# A nanobody against the acidic face of an acyl carrier protein

An aspartate on one helix of the target, an acyl carrier protein from Bacteroidota, sat where two kinds of surface met. To one side lay more acidic residues, and to the other a hydrophobic patch of valine and leucine. The starting nanobody spanned both. All structures and binding outcomes described here were computed by a model, and none was measured.

Target sequence: MANAELIEKIRETLAEEFEIDAELIQPEAPLMKTLELDSLDLVDMVVLIEHNFGFTLKAQDFAGIKTFQDFYDFIESRVNESK

Starting nanobody: EVQLVESGGGLVQPGGSLRLSCAASGFTISSHRMSWVRQAPGKGLEWIGRILRAGLTSYNPSLESLVTISRDNSKNTLYLQMNSLRAEDTATYYCARRRYYPDGDSGWGNYYWGQGTTVTVSS

Folding the sequences together gives this model.
């Protein structure tokens, strides 16, 4: 399914770049803590997502994103807008 | 043992260019996100940019047009190219690698640091 494929690609990309076991990247897990990121690292997320998935993000977009599911929902809304 | 050694600093005239190097030992540079940070005299630390494990670069937006980060994996070395240098770019420049830490946001305390290399921009 398209959503499942996108989510899995996101999980793999995050796991590889941030050296986190993909099994820890669960929908309800806290995004920043699980990836071991701080506020200085948010620009890396922006760059990584834009390069791999073509979405333009801003650091302020993360203000409402606490879990990976929040992030996936945000990304999916961007996919619908760009169609 | 993780070691980072910066080099290439010195005196440069305004408008000039300079390439700094950071030789890494004790780890493979391409396996970690690597950062450049600077500290002007009497000022706080300013993040310049980072090269990701995949080779992508991210920059402080205020510096993005002036700097380029690259690496040479065969030499295990990180580079910072600086162009159009100005007096306000006078600073000690550091390369840094994030440490593993399981909890919390502790800022710059969670990095391995080099000794720094000093760049002075003056006529």

Numbering runs sequentially along each chain, with no antibody scheme. Target residues are always marked as such, and the rest belong to the binder.

That aspartate was target D44. Together with target D41, it formed salt bridges to R33 of CDR1 and R50 of CDR2. CDR2 also reached target E17 and E19 through R53 and covered the hydrophobic patch with L56 and S58, while CDR3 met the target loop from E36 to D41. Each mutant was made from the running best, initially this design, and compared with it.

## The rim and the center of the site

The first mutant carried S31G in CDR1, where the serine only grazed target E19. Its predicted binding was on par with that of the running best, and it was not kept. Glycine grazed the same glutamate, suggesting that the serine side chain had contributed little.

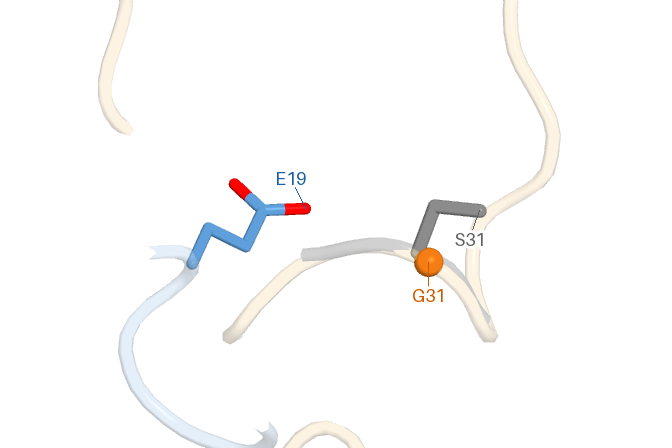
S31G beside target E19, with the old side chain in gray, the new one in orange and target residues in blue. In every panel, a dashed line is a polar contact in that particular model; a bond that most other predictions lack is treated as absent in the text.

The next combined S31W, Y100F and Y111F, at positions that had lightly brushed target E19, E36 and D41, respectively. It was predicted to bind far more loosely. No reliable pose emerged, and such faint original contacts did not explain the loss. The bulk of tryptophan or the missing tyrosine hydroxyls could have been responsible.

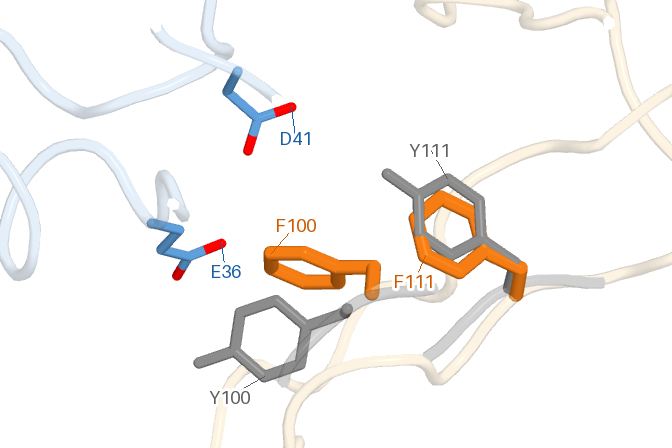
Y111F and Y100F near target E36 and D41, with the mutant laid onto the earlier design's pose.

R50F replaced the arginine that paired with target D41 and D44 and hydrogen-bonded to the backbone of target L40. Carrying it, the binder was expected to attach much less firmly. The complex could not be modelled with confidence, probably because a phenyl ring offered the aspartates neither a positive charge nor a hydrogen-bond donor.

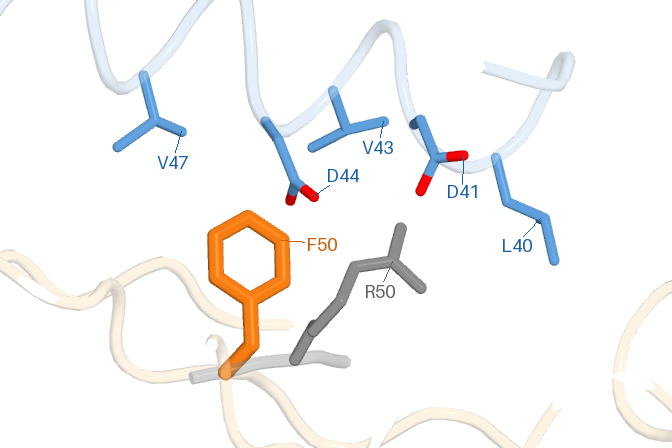
R50F among target L40, D41, V43, D44 and V47.

S31G, S58H and Y100R came together. S58 had rested on target V43 and V47 and hydrogen-bonded to target D44, while S31 and Y100 were marginal contacts. For predicted binding the combination was beneficial, and it became the running best.

H58 kept the serine's contacts and also packed against target D44, and R100 hydrogen-bonded to the backbone of target E19. In CDR3, D105 and N110 gained hydrogen bonds to target S39 and D38, although R50 lost its salt bridge to target D41, and W47 and L56 lost some packing. Fuller contact at 58 and added positive charge near an acidic surface were both plausible causes, but neither was isolated.

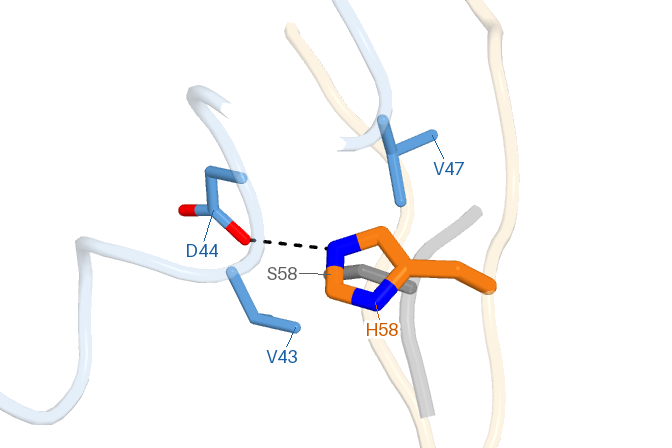
S58H against target V43, D44 and V47.

## The acidic loop and the glutamates

A54S, R98K and P102K were tried as a group. The backbone of A54 had hydrogen-bonded to target E17, and P102 had leaned on target E36. R98 had formed salt bridges with target D38 and D41 and bonded to the backbone of target E36. Predicted affinity stayed about level, so the running best stood. K98 kept the salt bridges without the backbone bond, K102 made no lasting contact, and D103 paired with target K33. Gains and losses may have cancelled.

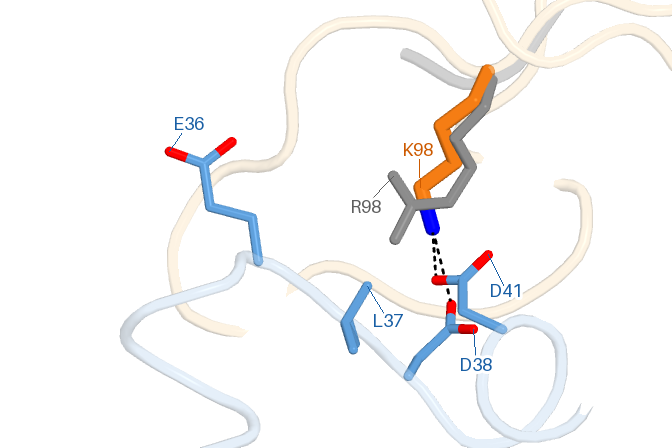
R98K beside target E36, L37, D38 and D41.

D105G removed a CDR3 aspartate that hydrogen-bonded to target S39 but lay against the like charge of target D38. The computed verdict was neutral, and the substitution was not kept. Glycine had no steady contact, and P102 came away from target E36. Relief from repulsion perhaps balanced the lost interactions.

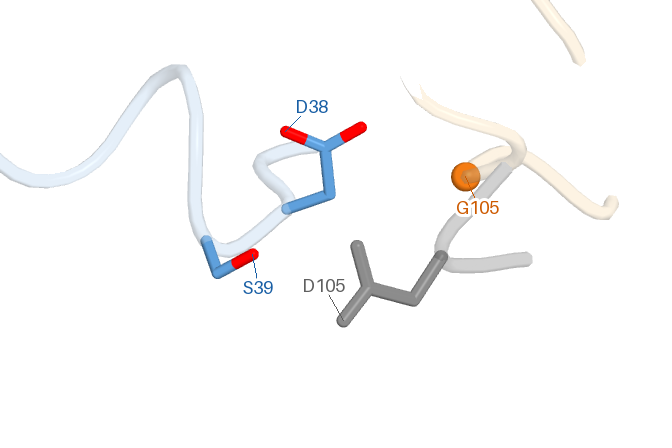
D105G near target D38 and S39.

A54S was then tested alone, at the CDR2 position whose backbone bonded to target E17. Modelled binding roughly matched that of the running best, which stayed in place. The bond persisted, as suited a main-chain interaction, and the added hydroxyl brought no evident benefit.

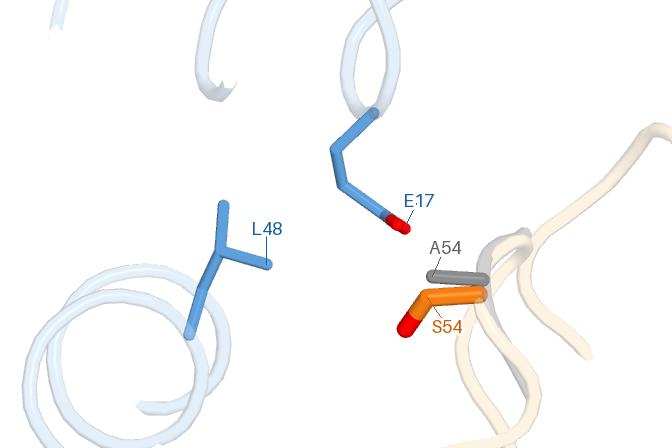
A54S near target E17 and L48.

R98Y exchanged the arginine that paired with target D38 and D41 for tyrosine. This mutant was predicted to bind much more loosely. It had no dependable pose, and the likely reason was that a neutral aromatic ring could not compensate the neighboring carboxylates.

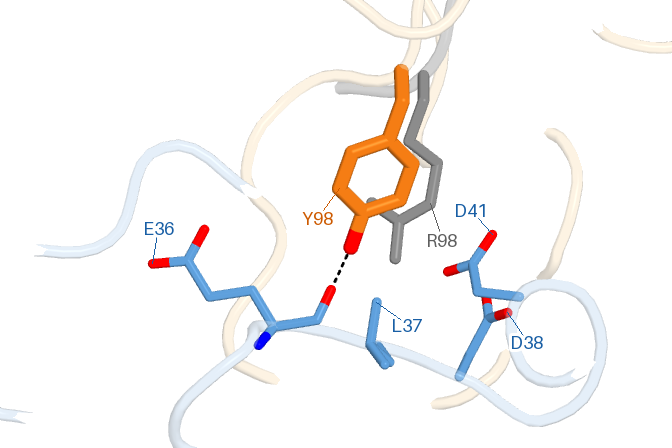
R98Y beside target E36, L37, D38 and D41.

## The helix face and the flanking CDR3 contacts

R50P removed the arginine that held target D44 and the backbone of target L40. With proline there, the binder was expected to attach less firmly. P50 scarcely reached target D44, although L52 gained packing on target L48. Both replacements at 50 had sacrificed the charge, and the heavier penalty for phenylalanine suggested an additional cost in fitting a rigid ring.

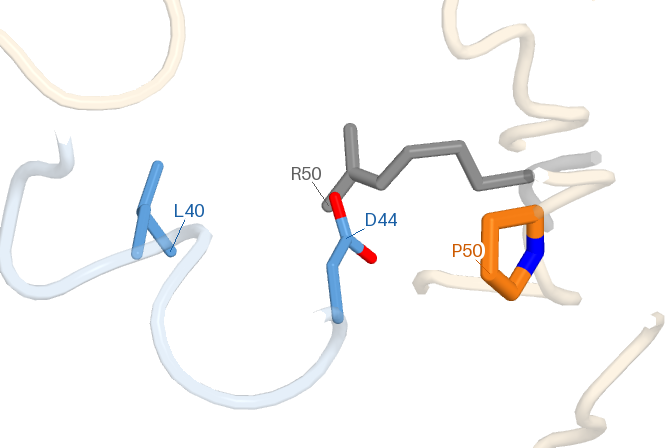
R50P near target L40 and D44.

L56Y, P102N and W108L altered packing residues: L56 had lain on target V47 and H51, P102 on target E36, and W108 on target L40. For modelled binding, the set was detrimental. Y56 shifted to target L48 and H51, while N102 and L108 made no steady contact. R50 regained its salt bridge to target D41, but it, D105 and N110 lost hydrogen bonds to the target loop. A looser hold on that loop may have contributed, though no single substitution could be blamed.

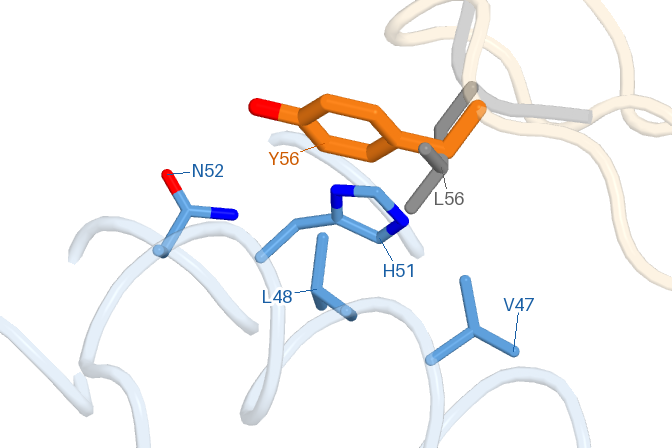
L56Y among target V47, L48, H51 and N52.

Y101F, D105I and N110D all lay in CDR3. Y101 had skimmed target E36, while D105 and N110 had hydrogen-bonded to target S39 and D38. Predicted affinity fell. F101 still skimmed the glutamate, but neither I105 nor D110 held a contact. Since losing D105 to glycine had been tolerated, likelier causes were the new negative charge at 110 or the branched, nonpolar side chain at 105.

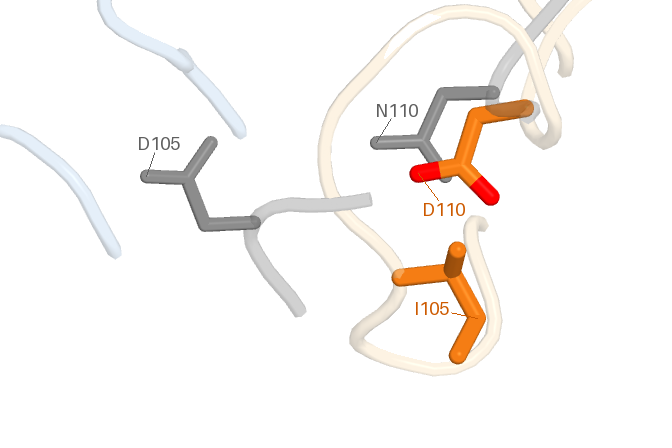
D105I and N110D, with the old binder laid onto the new pose and no target residue close enough to draw.

Another mutant joined L56F, R100G and G107S. L56 had covered target V47 and H51, R100 had bonded to the backbone of target E19, and G107 had just reached target D38 and L40. The computed verdict was strongly unfavorable. Without a trustworthy pose, the effects of extra bulk, lost charge and reduced loop flexibility could not be separated.

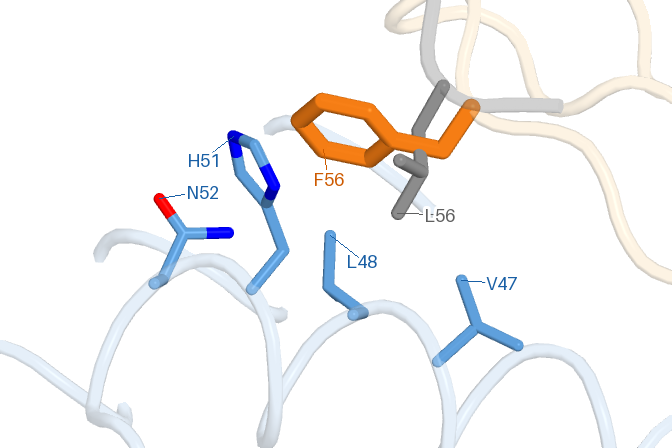
L56F among target V47, L48, H51 and N52.

## The basic residues around target D41

R33Y, R53K and Y101F were made together. R33 had packed against target F18 and bridged target D41 and D44. R53 had hydrogen-bonded to the backbone of target E16 and E17, and Y101 had lightly touched target E36. Predicted binding was far weaker than that of the running best. No convincing pose was found. Losing the R33 salt bridges was a plausible cause, although lysine might also have failed to reproduce the hydrogen bonds of R53.

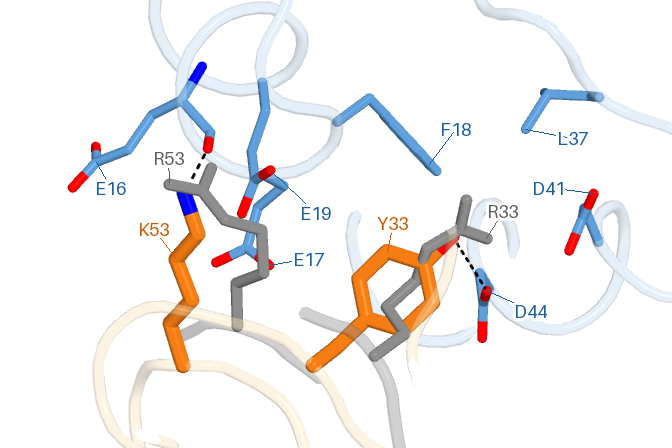
R33Y and R53K with target E16, E17, F18, E19, D41 and D44.

R33Y was next combined with R100I and D105I, changing the residues that met target D41 and D44, the backbone of target E19, and target S39, respectively. The mutant was modelled as binding far more loosely. Its placement on the target was uncertain. The shared R33Y cast suspicion on position 33, but neither mutant isolated it.

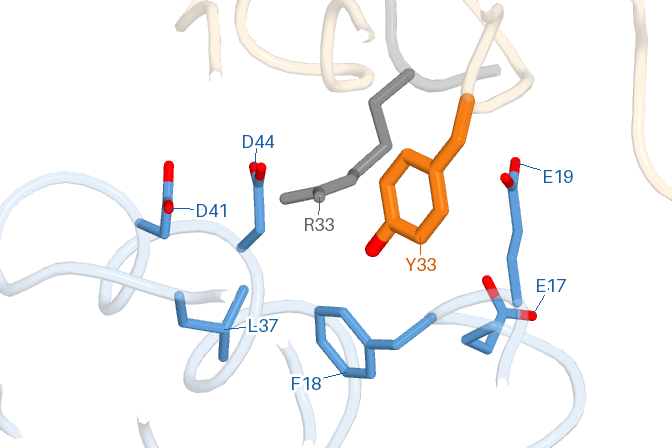
R33Y with target E17, F18, E19, L37, D41 and D44.

R98K was tested by itself, replacing the arginine that engaged target D38, D41 and the backbone of target E36. Carrying lysine, the binder was predicted to attach much more firmly, and this mutant became the running best.

K98 retained all of the arginine's contacts. R50 gained packing on target D41, and the backbone of Y101 bonded to target E36, while N110 lost its bond to target D38. The slimmer charged group may have let the loops settle together, though these modest changes did not fully explain so large a gain. Because A54S alone had been neutral, P102K had probably masked the benefit in the earlier combination.

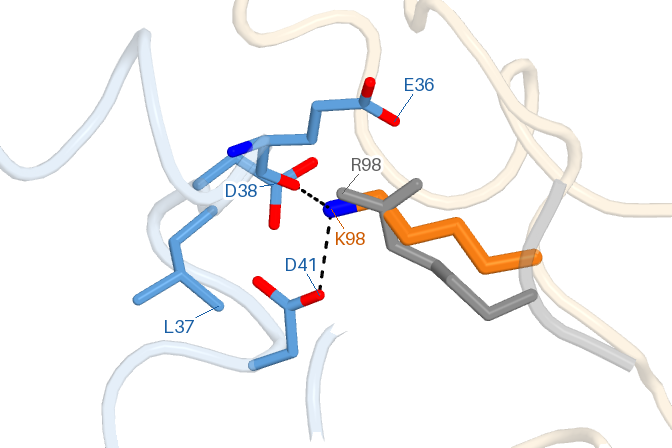
R98K against target E36, L37, D38 and D41.

## The hydrophobic patch and the adjoining aspartates

L56F was now made alone, at the leucine resting on target V47 and H51. For predicted binding it was severely detrimental. Like tyrosine before it, phenylalanine left target V47 for target L48 while keeping target H51. R50 and H58 also lost packing on target D41 and D44, respectively, suggesting that the ring disturbed the fit beyond its own patch.

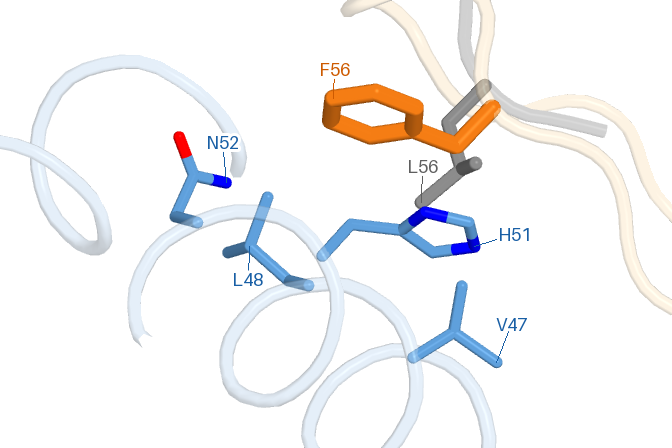
L56F beside target V47, L48, H51 and N52.

G31Q, H58R and K98N followed. G31 had grazed target E19, H58 had covered target V43, D44 and V47, and K98 had paired with target D38 and D41. Computed affinity fell steeply. No reliable pose remained. Removing the charge at 98 was a likely contributor, consistent with R98Y, but the other substitutions could have shared the blame.

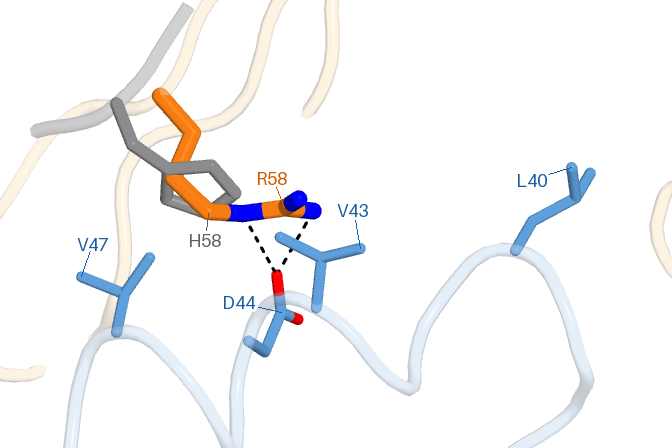
H58R among target L40, V43, D44 and V47.

R33N changed only the arginine that lay on target F18 and bridged target D41 and D44. The predicted verdict was strongly unfavorable. The binder could not be placed with confidence. Asparagine was presumably too short, as well as uncharged, to serve the aspartates, and here the loss could be assigned to position 33 itself.

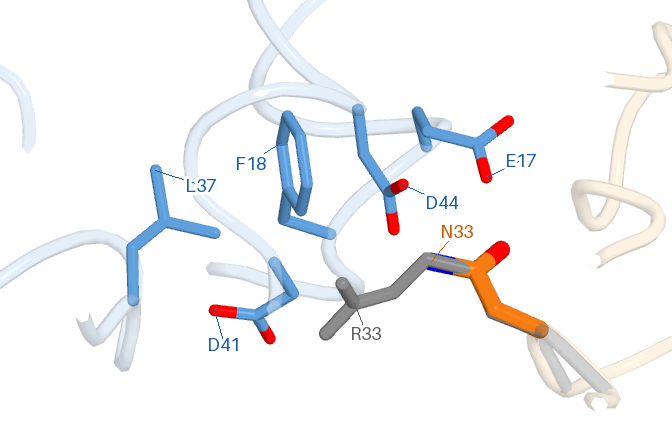
R33N near target F18, D41 and D44, with the mutant laid onto the earlier design's pose.

R50F, L52F and L56M all fell in CDR2. R50 had engaged target L40, D41 and D44, L52 had packed against target E17, D44 and L48, and L56 against target V47 and H51. Modelled binding was much weaker than that of the running best. There was no dependable pose to inspect. R50F had been very damaging alone in the starting design and may have sufficed, so little could be inferred about its companions.

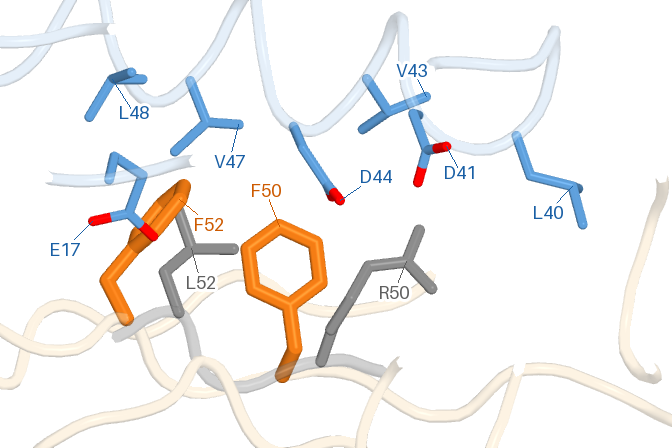
L52F and R50F with target E17, L40, D41, D44 and L48.

## The interface as a whole

The best design overall carried S31G, S58H, R98K and Y100R. It was predicted to bind far better than the starting nanobody, and its interface was modelled with moderate confidence.

Final nanobody: EVQLVESGGGLVQPGGSLRLSCAASGFTISGHRMSWVRQAPGKGLEWIGRILRAGLTHYNPSLESLVTISRDNSKNTLYLQMNSLRAEDTATYYCARKRRYPDGDSGWGNYYWGQGTTVTVSS

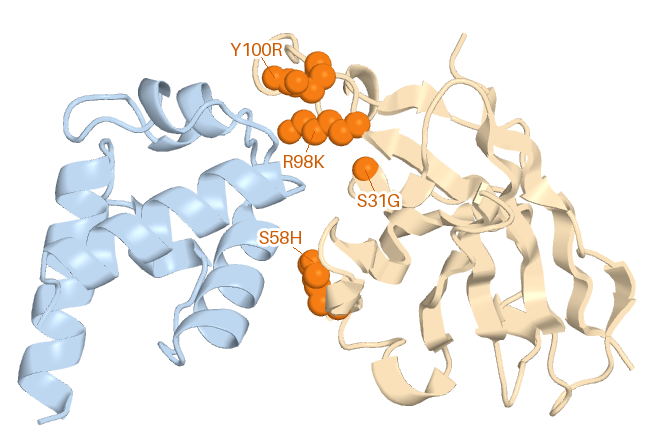
The whole final complex, with the target in pale blue, the binder in pale orange and the side chains that differ from the start as orange spheres.

The predictions favored well-placed positive charge facing target D38, D41 and D44: arginine at 33 and 50, and lysine in preference to arginine at 98. Beside that core, they favored leucine at 56 on target V47 and H51. Histidine at 58 and arginine at 100, which ended in a salt bridge with target E36, were supported only as part of a combination. L52, R53, P102 and W108 supplied packing or hydrogen bonds and seemed worth retaining, although none was changed alone. Small side chains were tolerated at 31, 54 and 105.

The changes to avoid, by these predictions, were uncharged replacements at 33, 50 or 98 and an aromatic ring at 56, with weaker evidence against an acid at 110. The favored binder met the target's aspartates with long, basic side chains and covered the neighboring hydrophobic patch with a modestly sized aliphatic one.